# Arsenate reductase and a nanobody: an interface explored one round at a time

The target is arsenate reductase (glutaredoxin) from Bacteroidota, and the binder is a nanobody.

Target sequence: MTTIYHNPRCSKSREALQILEAHNEAVEIIHYLDTPPTVEELQSLLTLLHKKPKDIVRKNETLWKEKYRDKKLSGKRLLKILAKNPQLIERPIVIKKDKAIVARPPESVKEIL

Starting binder sequence: QVQLAESGGGLVQPGGSLRLSCSASGGIRRFHTMGWYRQAPGKQRELVASITTGSSGTTNYADSVKGRFTISRDNVEKRVYLEMNNLKPEDTAVYYCNAAYLLLSYWGQGTQVTVSS

Predicted complex (target, then binder):
Amino acid sequence: MTTIYHNPRCSKSREALQILEAHNEAVEIIHYLDTPPTVEELQSLLTLLHKKPKDIVRKNETLWKEKYRDKKLSGKRLLKILAKNPQLIERPIVIKKDKAIVARPPESVKEIL
Amino acid sequence: QVQLAESGGGLVQPGGSLRLSCSASGGIRRFHTMGWYRQAPGKQRELVASITTGSSGTTNYADSVKGRFTISRDNVEKRVYLEMNNLKPEDTAVYYCNAAYLLLSYWGQGTQVTVSS
């Protein structure tokens, strides 16, 4: 079972999914903009990614630049912001077993297969 | 809140059957695994049966219950069942529902199963 946090409007997210399908992966697709991850889910994802909350922020989003870019935010507070504003979450995130990756570039998803 | 609710426990004679049910509520959107653990007095909690969610549906059973217990899930609902047949006194325990996703793990409050003459 391989899980992808997917945005179908994102070319890198679509390409990563195509790579998974080409490798005959059993894929669970999470449309995280419609069903946002909870704070607890985000913390679990970050642990598997070996990343901090700021490492998965989409810093080019208008909301980020206008409201949060220049603020000193604790990791816990940033997780709450990401859970409430899932458009700020970098995509795609791919998980298989105990490994996770942000598939940018999309080909890097092969590293955890 | 994630909440797991067990039901179906009770008192049964040796050789009897029970069906346990567990439902998940309270904002749980996804799990990779649901299952049943049990704990007898003075013993450690042990896995009884587990099932992966999604399309794969892989099951796993403790050796002590293979052939007697069957785990299943509702495809539409976030529920899991444990059919317990040919029950033995050593099956007496509190049975706990478990659900897991990534590094997250959630537990029910438990339901007592007692197998006694």

Residues are numbered straight along each chain. What each mutation did was judged from how a structure prediction model rated the interface, so structures and outcomes alike are computed, not measured, and whether any of these designs really binds is unknown.

## 1. R29L/L102H

With R29L in CDR1 and L102H in CDR3, the binder was predicted to match the reference, here the starting design, which stayed in place. In that design, the R29 side chain hydrogen-bonded to the backbone of target P36, lay against T38 and formed a salt bridge with E41. L29 kept no lasting contact. L102 had been in contact with target S44, L45, L48 and I95; H102 held on to I95 alone but gained a hydrogen bond to T3. The backbone hydrogen bond from binder L103 to target S44 also disappeared. The new polar contact may have helped offset these losses, though the pair can't show how much each change mattered.

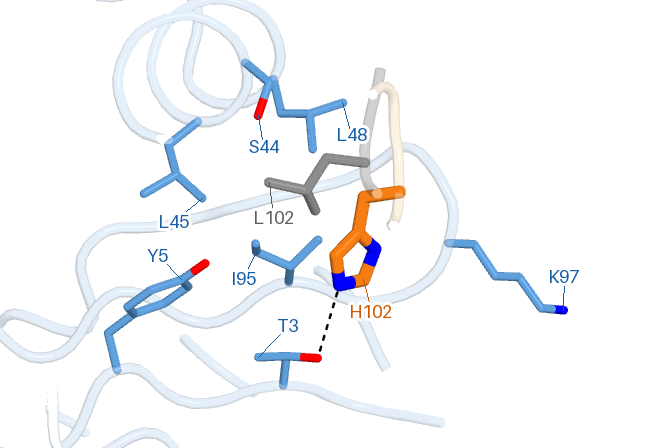
L102H beside target residues T3, S44, L45, L48 and I95, with the old side chain in gray, the new one in orange and the target's residues in blue. Only one of the repeated predictions is pictured each time, with dashes for its possible hydrogen bonds; the text follows the consensus of the predictions, so the two can differ.

## 2. L102E/L104P

If L102E and L104P were made together in CDR3, binding would probably be badly compromised, according to the model. The reference was kept. Its L102 sat among target S44, L45, L48 and I95, while its L104 rested against E40 and E41. The model could not place E102 or P104 reliably, so their new contacts are unknown. A likely factor is that glutamate brings a negative charge to a spot where leucine had been touching mostly nonpolar side chains. How much of the damage came from P104 can't be separated out.

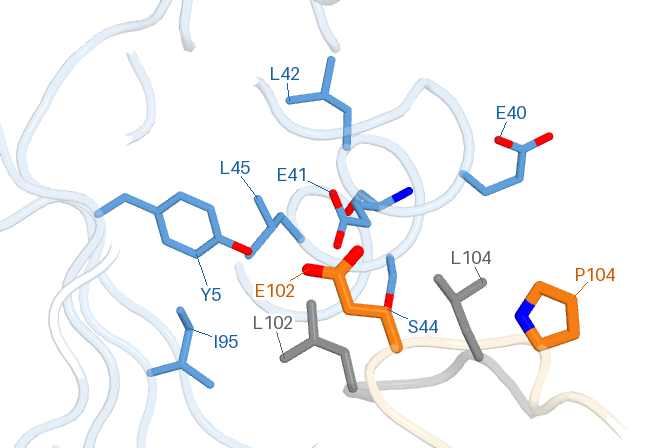
L102E and L104P, laid onto the earlier design's pose, near target residues E40, E41, S44, L45 and I95.

## 3. R29N/S55M

The mutations R29N, in CDR1, and S55M, in CDR2, were together predicted to be unfavorable for binding, and the reference did not change. R29 had bonded to the backbone of target P36, touched T38 and paired its charge with E41. S55 had only slight contact with target M1. Neither N29 nor M55 received a dependable position. Asparagine is uncharged and so can't replace the salt bridge, but L29 in the first round had lost it too, with no clear penalty. The contacts therefore don't settle why this pair did worse.

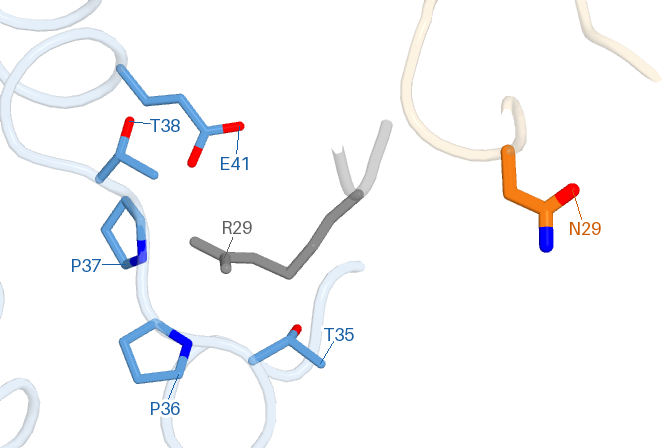
R29N, laid onto the earlier design's pose, near target residues P36, T38 and E41.

## 4. Y101F/L102P

It was Y101F and L102P, neighbors in CDR3, whose consequences came next: binding was predicted to worsen by a wide margin. The reference carried on unchanged. There, Y101 made a hydrogen bond to target Y5 and lay against E41, and L102 touched S44, L45, L48 and I95. The prediction was too uncertain to say where F101 and P102 went. Phenylalanine keeps the aromatic ring but loses the hydroxyl group; proline is smaller than leucine and stiffens the backbone. The second change may have upset the contacts with L45, L48 and I95, but this round doesn't isolate it.

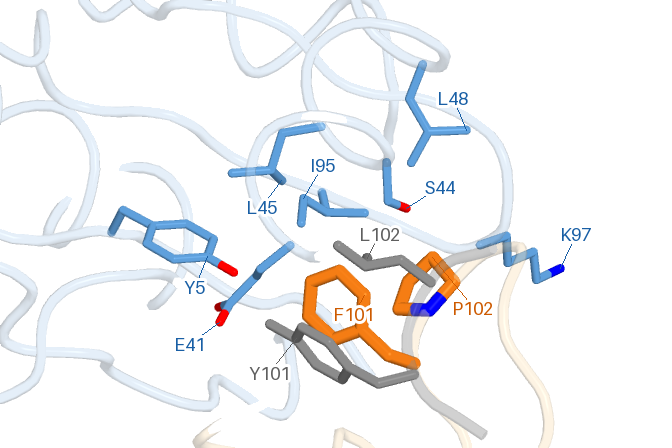
Y101F and L102P near target residues Y5, E41, S44, L45, L48 and I95.

## 5. H32L/L102P

With H32L in CDR1 and L102P in CDR3, the binder was predicted to fall far short of the reference, which was retained. H32 had hydrogen-bonded to target T3, and L102 had covered S44, L45, L48 and I95. No trustworthy placement emerged for either L32 or P102. Leucine has no polar side-chain group with which to restore the bond to T3. Proline had now appeared at 102 in two heavily penalized pairs, which fits the idea that it suits this position poorly, although each time it had a partner.

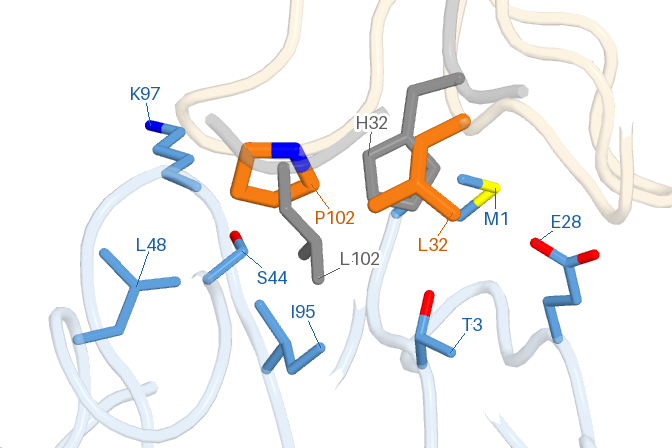
H32L and L102P near target residues T3, S44, L48 and I95.

## 6. H32Q/L103F

If H32Q in CDR1 and L103F in CDR3 were introduced, binding would probably be much weaker, the model suggested. The reference stayed as it was. Its H32 hydrogen-bonded to target T3. Its L103 did two jobs: the backbone hydrogen-bonded to S44, and the side chain rested against T47 and L48. The positions of Q32 and F103 could not be trusted. Glutamine is still polar, so lost polarity at 32 is not an obvious explanation. Phenylalanine is bulkier than leucine and may have fitted less well beside T47 and L48.

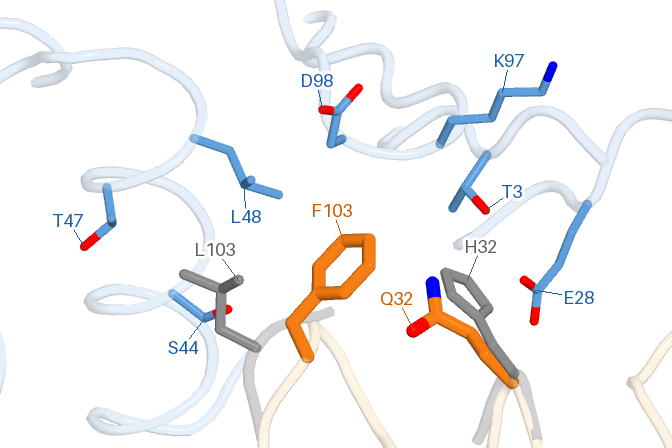
H32Q and L103F, laid onto the earlier design's pose, near target residues T3, S44, T47 and L48.

## 7. S55D/L104F

S55D in CDR2 combined with L104F in CDR3 was predicted to be unfavorable for binding, so the reference held its place. S55 had made only minor contact with target M1, whereas L104 had lain against E40 and E41. The model left both D55 and F104 without a clear position. Phenylalanine is nonpolar like leucine but larger, so its size may have disturbed the contact with the two glutamates. Aspartate added a negative charge in CDR2, and its share of the loss can't be told apart.

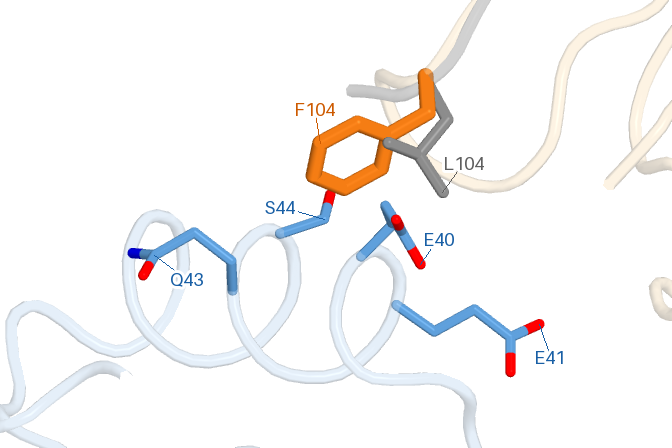
L104F, laid onto the earlier design's pose, near target residues E40, E41 and S44.

## 8. S56D/L104A

It was S56D, in CDR2, and L104A, in CDR3, whose effects were examined here, and binding was predicted to worsen. The reference was not replaced. S56 had no lasting contact with the target, so there was little at that position to lose. L104 had touched target E40 and E41. Neither replacement could be located with confidence. Alanine is much smaller than leucine and offers less surface for contact, a plausible reason for the drop, though the added charge at 56 may also have played a part.

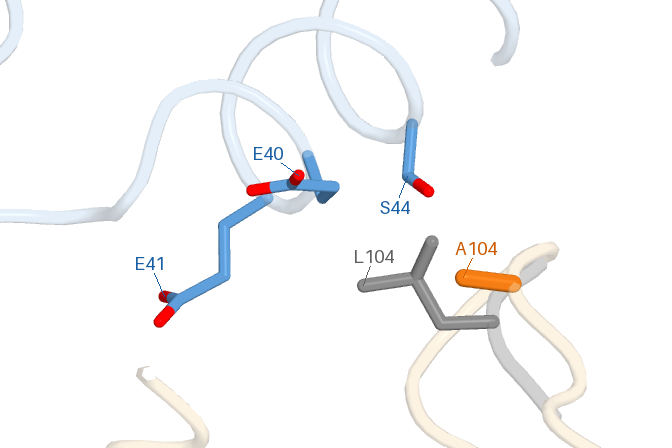
L104A near target residues E40, E41 and S44.

## 9. Y101A/L104V

With Y101A and L104V in CDR3, the binder was predicted to do far worse than the reference, which remained the design to build on. Y101 had supplied a hydrogen bond to target Y5 and contact with E41; L104 had rested against E40 and E41. A101 and V104 had no settled place in the model. Alanine removes both the ring and the hydroxyl group of tyrosine, so the loss of side-chain surface at 101 probably hurt. Valine is only a little smaller than leucine, but its own effect remains hidden behind that larger change.

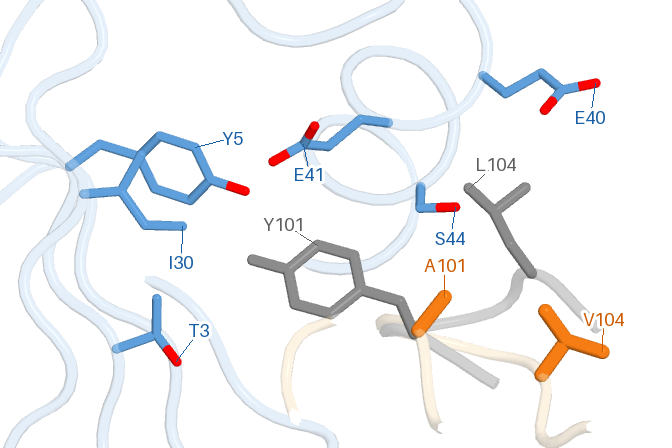
Y101A and L104V near target residues Y5, E40 and E41.

## 10. S55A/L103F

If S55A in CDR2 and L103F in CDR3 were made, binding would probably be severely compromised, by the model's estimate. The reference was left alone. S55 had brushed against target M1 and little else. L103 had contributed a backbone hydrogen bond to S44 and side-chain contact with T47 and L48. Where A55 and F103 ended up was unclear. The small change at 55 removed only a minor contact, so the bulkier ring at 103 is the likelier source of trouble, in line with the earlier pair that contained L103F.

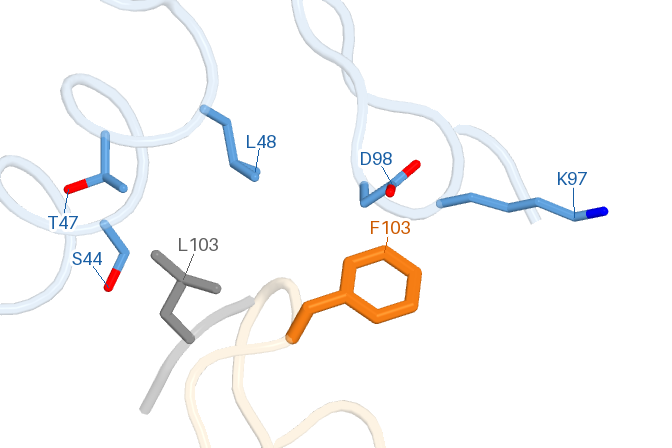
L103F near target residues S44, T47 and L48.

## 11. R29I/Y101S

R29I in CDR1 joined with Y101S in CDR3 was predicted to be strongly unfavorable for binding, and the reference stood. R29 had bonded to the backbone of target P36, touched T38 and formed a salt bridge with E41. Y101 had hydrogen-bonded to Y5 and lain against E41. The model gave no firm answer for I29 or S101. Serine keeps a hydroxyl group but has no aromatic ring, so polarity alone may not be enough at 101. Isoleucine also gave up the charge at 29, and the two effects can't be untangled.

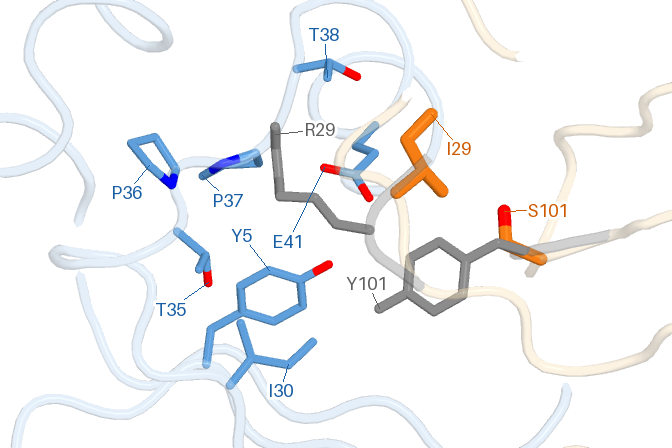
R29I and Y101S, laid onto the earlier design's pose, near target residues Y5, P36, T38 and E41.

## 12. R29D/L102F

It was R29D in CDR1 and L102F in CDR3 whose consequences were tested next, and binding was predicted to worsen greatly. The reference was unchanged. R29 had paired with target E41 while also reaching P36 and T38; L102 had touched S44, L45, L48 and I95. D29 and F102 could not be positioned dependably. Aspartate reverses the charge at 29, which would probably be unwelcome near the negative E41. F102 is nonpolar but larger than leucine, so a worse fit there is possible too.

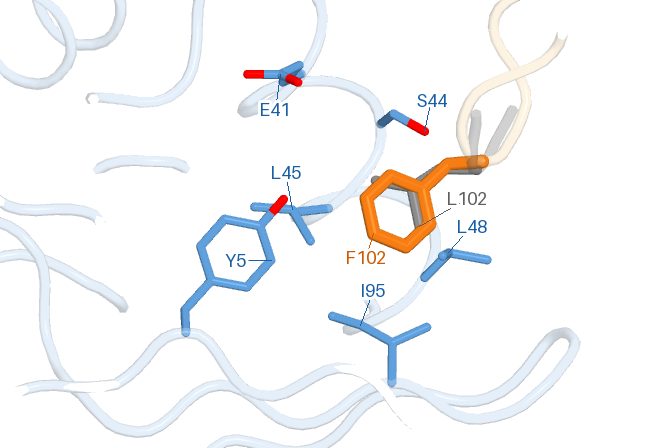
L102F, laid onto the earlier design's pose, near target residues S44, L45, L48 and I95.

## 13. R30Y/L104F

With R30Y in CDR1 and L104F in CDR3, the binder was predicted to trail the reference by a large margin, and the reference was kept. R30 had been busy: it lay against target I30, hydrogen-bonded to T35 through both that residue's backbone and its side chain, and formed a salt bridge with E41. L104 had touched E40 and E41. Y30 and F104 were both left poorly defined. Tyrosine lacks arginine's positive charge and so can't rebuild the salt bridge, which may have contributed alongside the bulkier residue at 104.

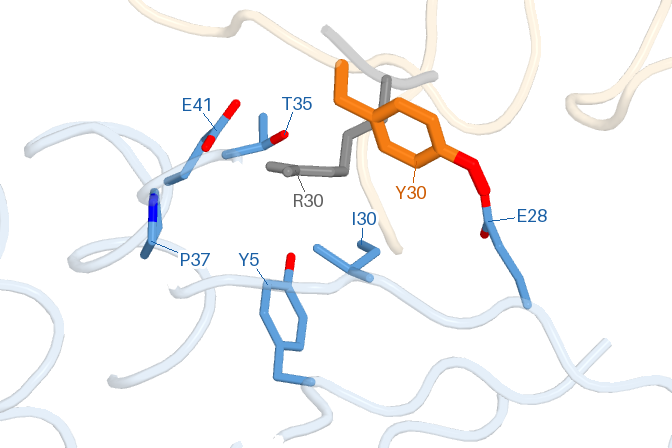
R30Y near target residues I30, T35 and E41.

## 14. H32F/Y101F

If H32F in CDR1 and Y101F in CDR3 were made together, binding would probably be improved, the model indicated. This design became the new reference. H32 had hydrogen-bonded to target T3; F32 lay against both T3 and I30. Y101 had hydrogen-bonded to Y5 and touched E41; F101 gave up that bond but contacted E41 and S44. Two hydrogen bonds were thus exchanged for broader contact by nonpolar aromatic rings. The added contact with I30 is a plausible source of the gain, but the pair doesn't show which mutation mattered more.

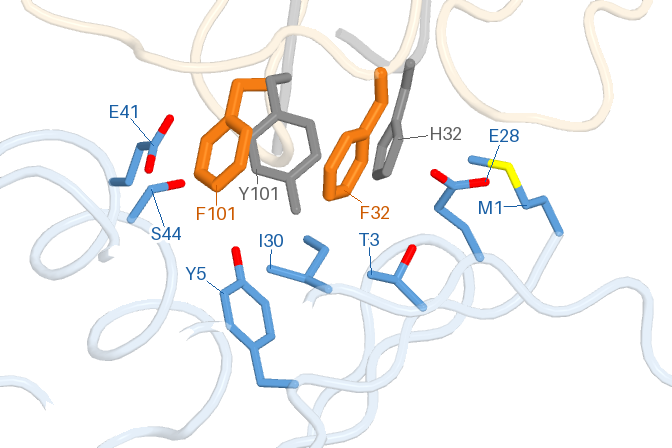
H32F and Y101F near target residues T3, Y5, I30, E41 and S44.

## 15. F101N/Y106N

F101N and Y106N, both in CDR3, were together predicted to be highly unfavorable for binding, so the new reference was retained. F101 had been touching target E41 and S44, while Y106 had only a marginal contact with E40. The placement of N101 and N106 was unreliable. Asparagine is smaller and polar, with no aromatic ring to replace the surface that F101 had offered. That probably weakened the contact at 101, though losing the ring at 106 as well may have added to the damage.

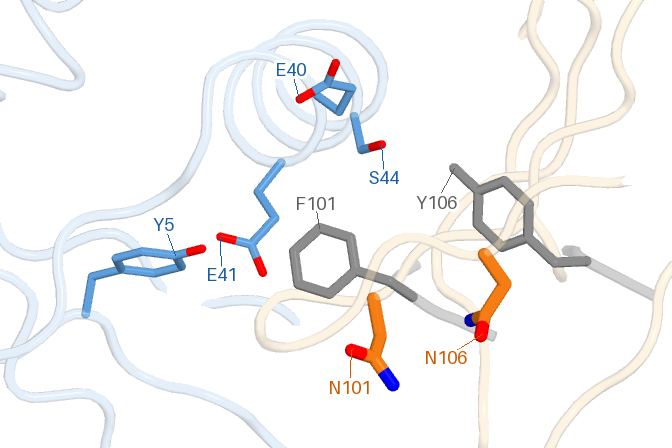
F101N and Y106N near target residues E40, E41 and S44.

## 16. L103P/L104A

It was L103P and L104A, side by side in CDR3, whose effects came under scrutiny, and binding was predicted to worsen sharply. The reference was carried forward unchanged. L103 had given a backbone hydrogen bond to target S44 and had rested against T47 and L48; L104 had been in contact with S44. The model was unsure of both P103 and A104. Proline has no backbone N–H to offer and alanine has a much smaller side chain, so both may have cost contacts, in proportions this round can't reveal.

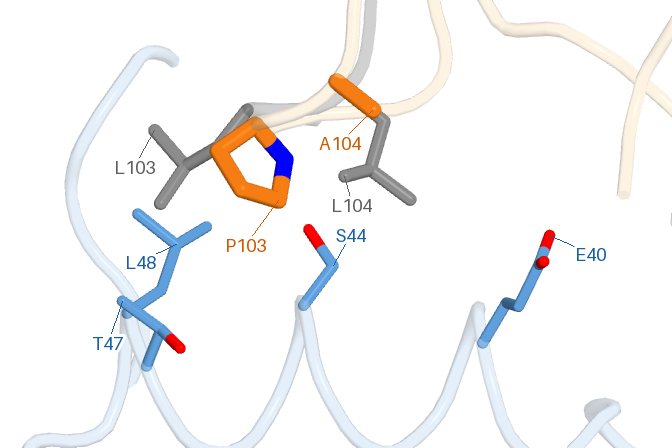
L103P and L104A, laid onto the earlier design's pose, near target residues S44, T47 and L48.

## 17. R30K/F31W

With R30K and F31W, adjacent in CDR1, the binder was predicted to outperform the reference, and it took over that role. R30 had touched target I30, hydrogen-bonded to T35 and its backbone, and formed both a salt bridge and a backbone hydrogen bond with E41. K30 kept no lasting contact. F31 had made none before, but W31 lay against E28, I30 and T35. R29 lost its contact with T35. Tryptophan's large aromatic surface may have more than made up for the losses, although F31W was never tried without R30K.

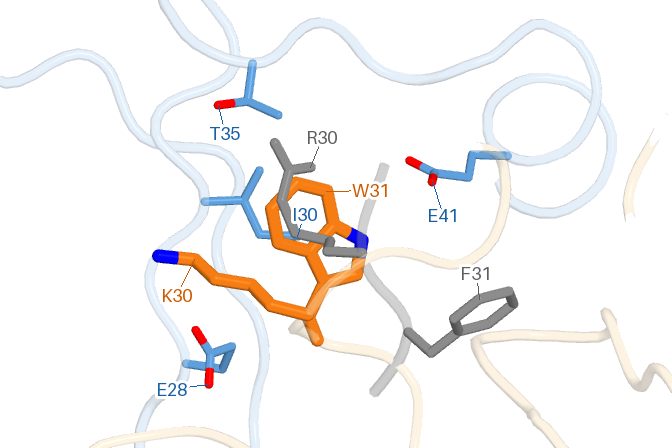
R30K and F31W near target residues E28, I30, T35 and E41, with the old binder laid onto the new pose.

## The final design

This last design was the best overall, and its predicted improvement over the start was large. It carries R30K, F31W, H32F and Y101F.

Final binder sequence: QVQLAESGGGLVQPGGSLRLSCSASGGIRKWFTMGWYRQAPGKQRELVASITTGSSGTTNYADSVKGRFTISRDNVEKRVYLEMNNLKPEDTAVYYCNAAFLLLSYWGQGTQVTVSS

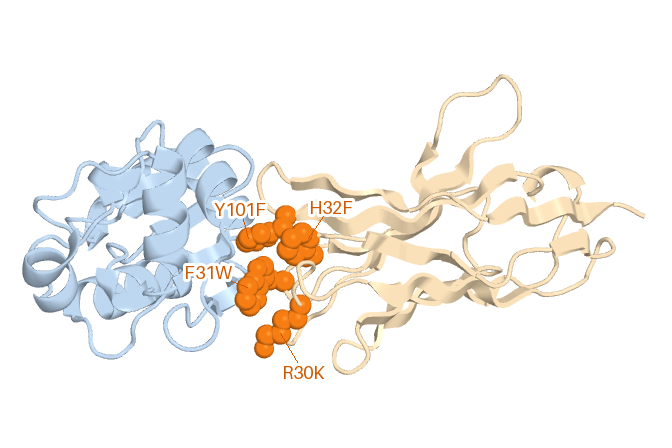
The whole final complex, with the target in pale blue, the binder in pale orange and the side chains that differ from the start as orange spheres.

## What this target wants from a binder

The predictions favor a CDR3 that keeps leucine at 102, 103 and 104. In the final model, L102 covers target S44, L45, L48 and I95; L103 touches T47 and L48 while its backbone bonds to S44; and L104 rests against E40, E41 and S44. Glutamate, proline and phenylalanine at 102 all appeared in pairs with large losses, while histidine held level alongside R29L. Phenylalanine and proline at 103, and alanine, valine, phenylalanine and proline at 104, came only in losing pairs. Shared blame keeps each of these lessons tentative.

At 101, the predictions favor an aromatic ring. Phenylalanine was part of an improvement, and its one failure came alongside L102P; alanine, serine and asparagine came only with large losses.

In CDR1, broad aromatic side chains look promising at 31 and 32, where they can meet target I30 and its neighbors. Arginine at 29 still bonds to the backbone of P36 and pairs with E41 in the final model, yet leucine there was tolerated once, so it seems helpful rather than essential. Position 30 can apparently give up its direct contacts when W31 is present; lysine keeps the positive charge, while tyrosine failed in a pair.

CDR2 is less clear. The final model has T53 touching target E28 and the backbone of G54 bonding to it, but neither was varied. Changes at 55 and 56 were never tested alone. Overall, the predictions favor preserving the leucines and adding aromatic surface in CDR1, and they advise against placing charge, proline or extra bulk where the leucines already fit.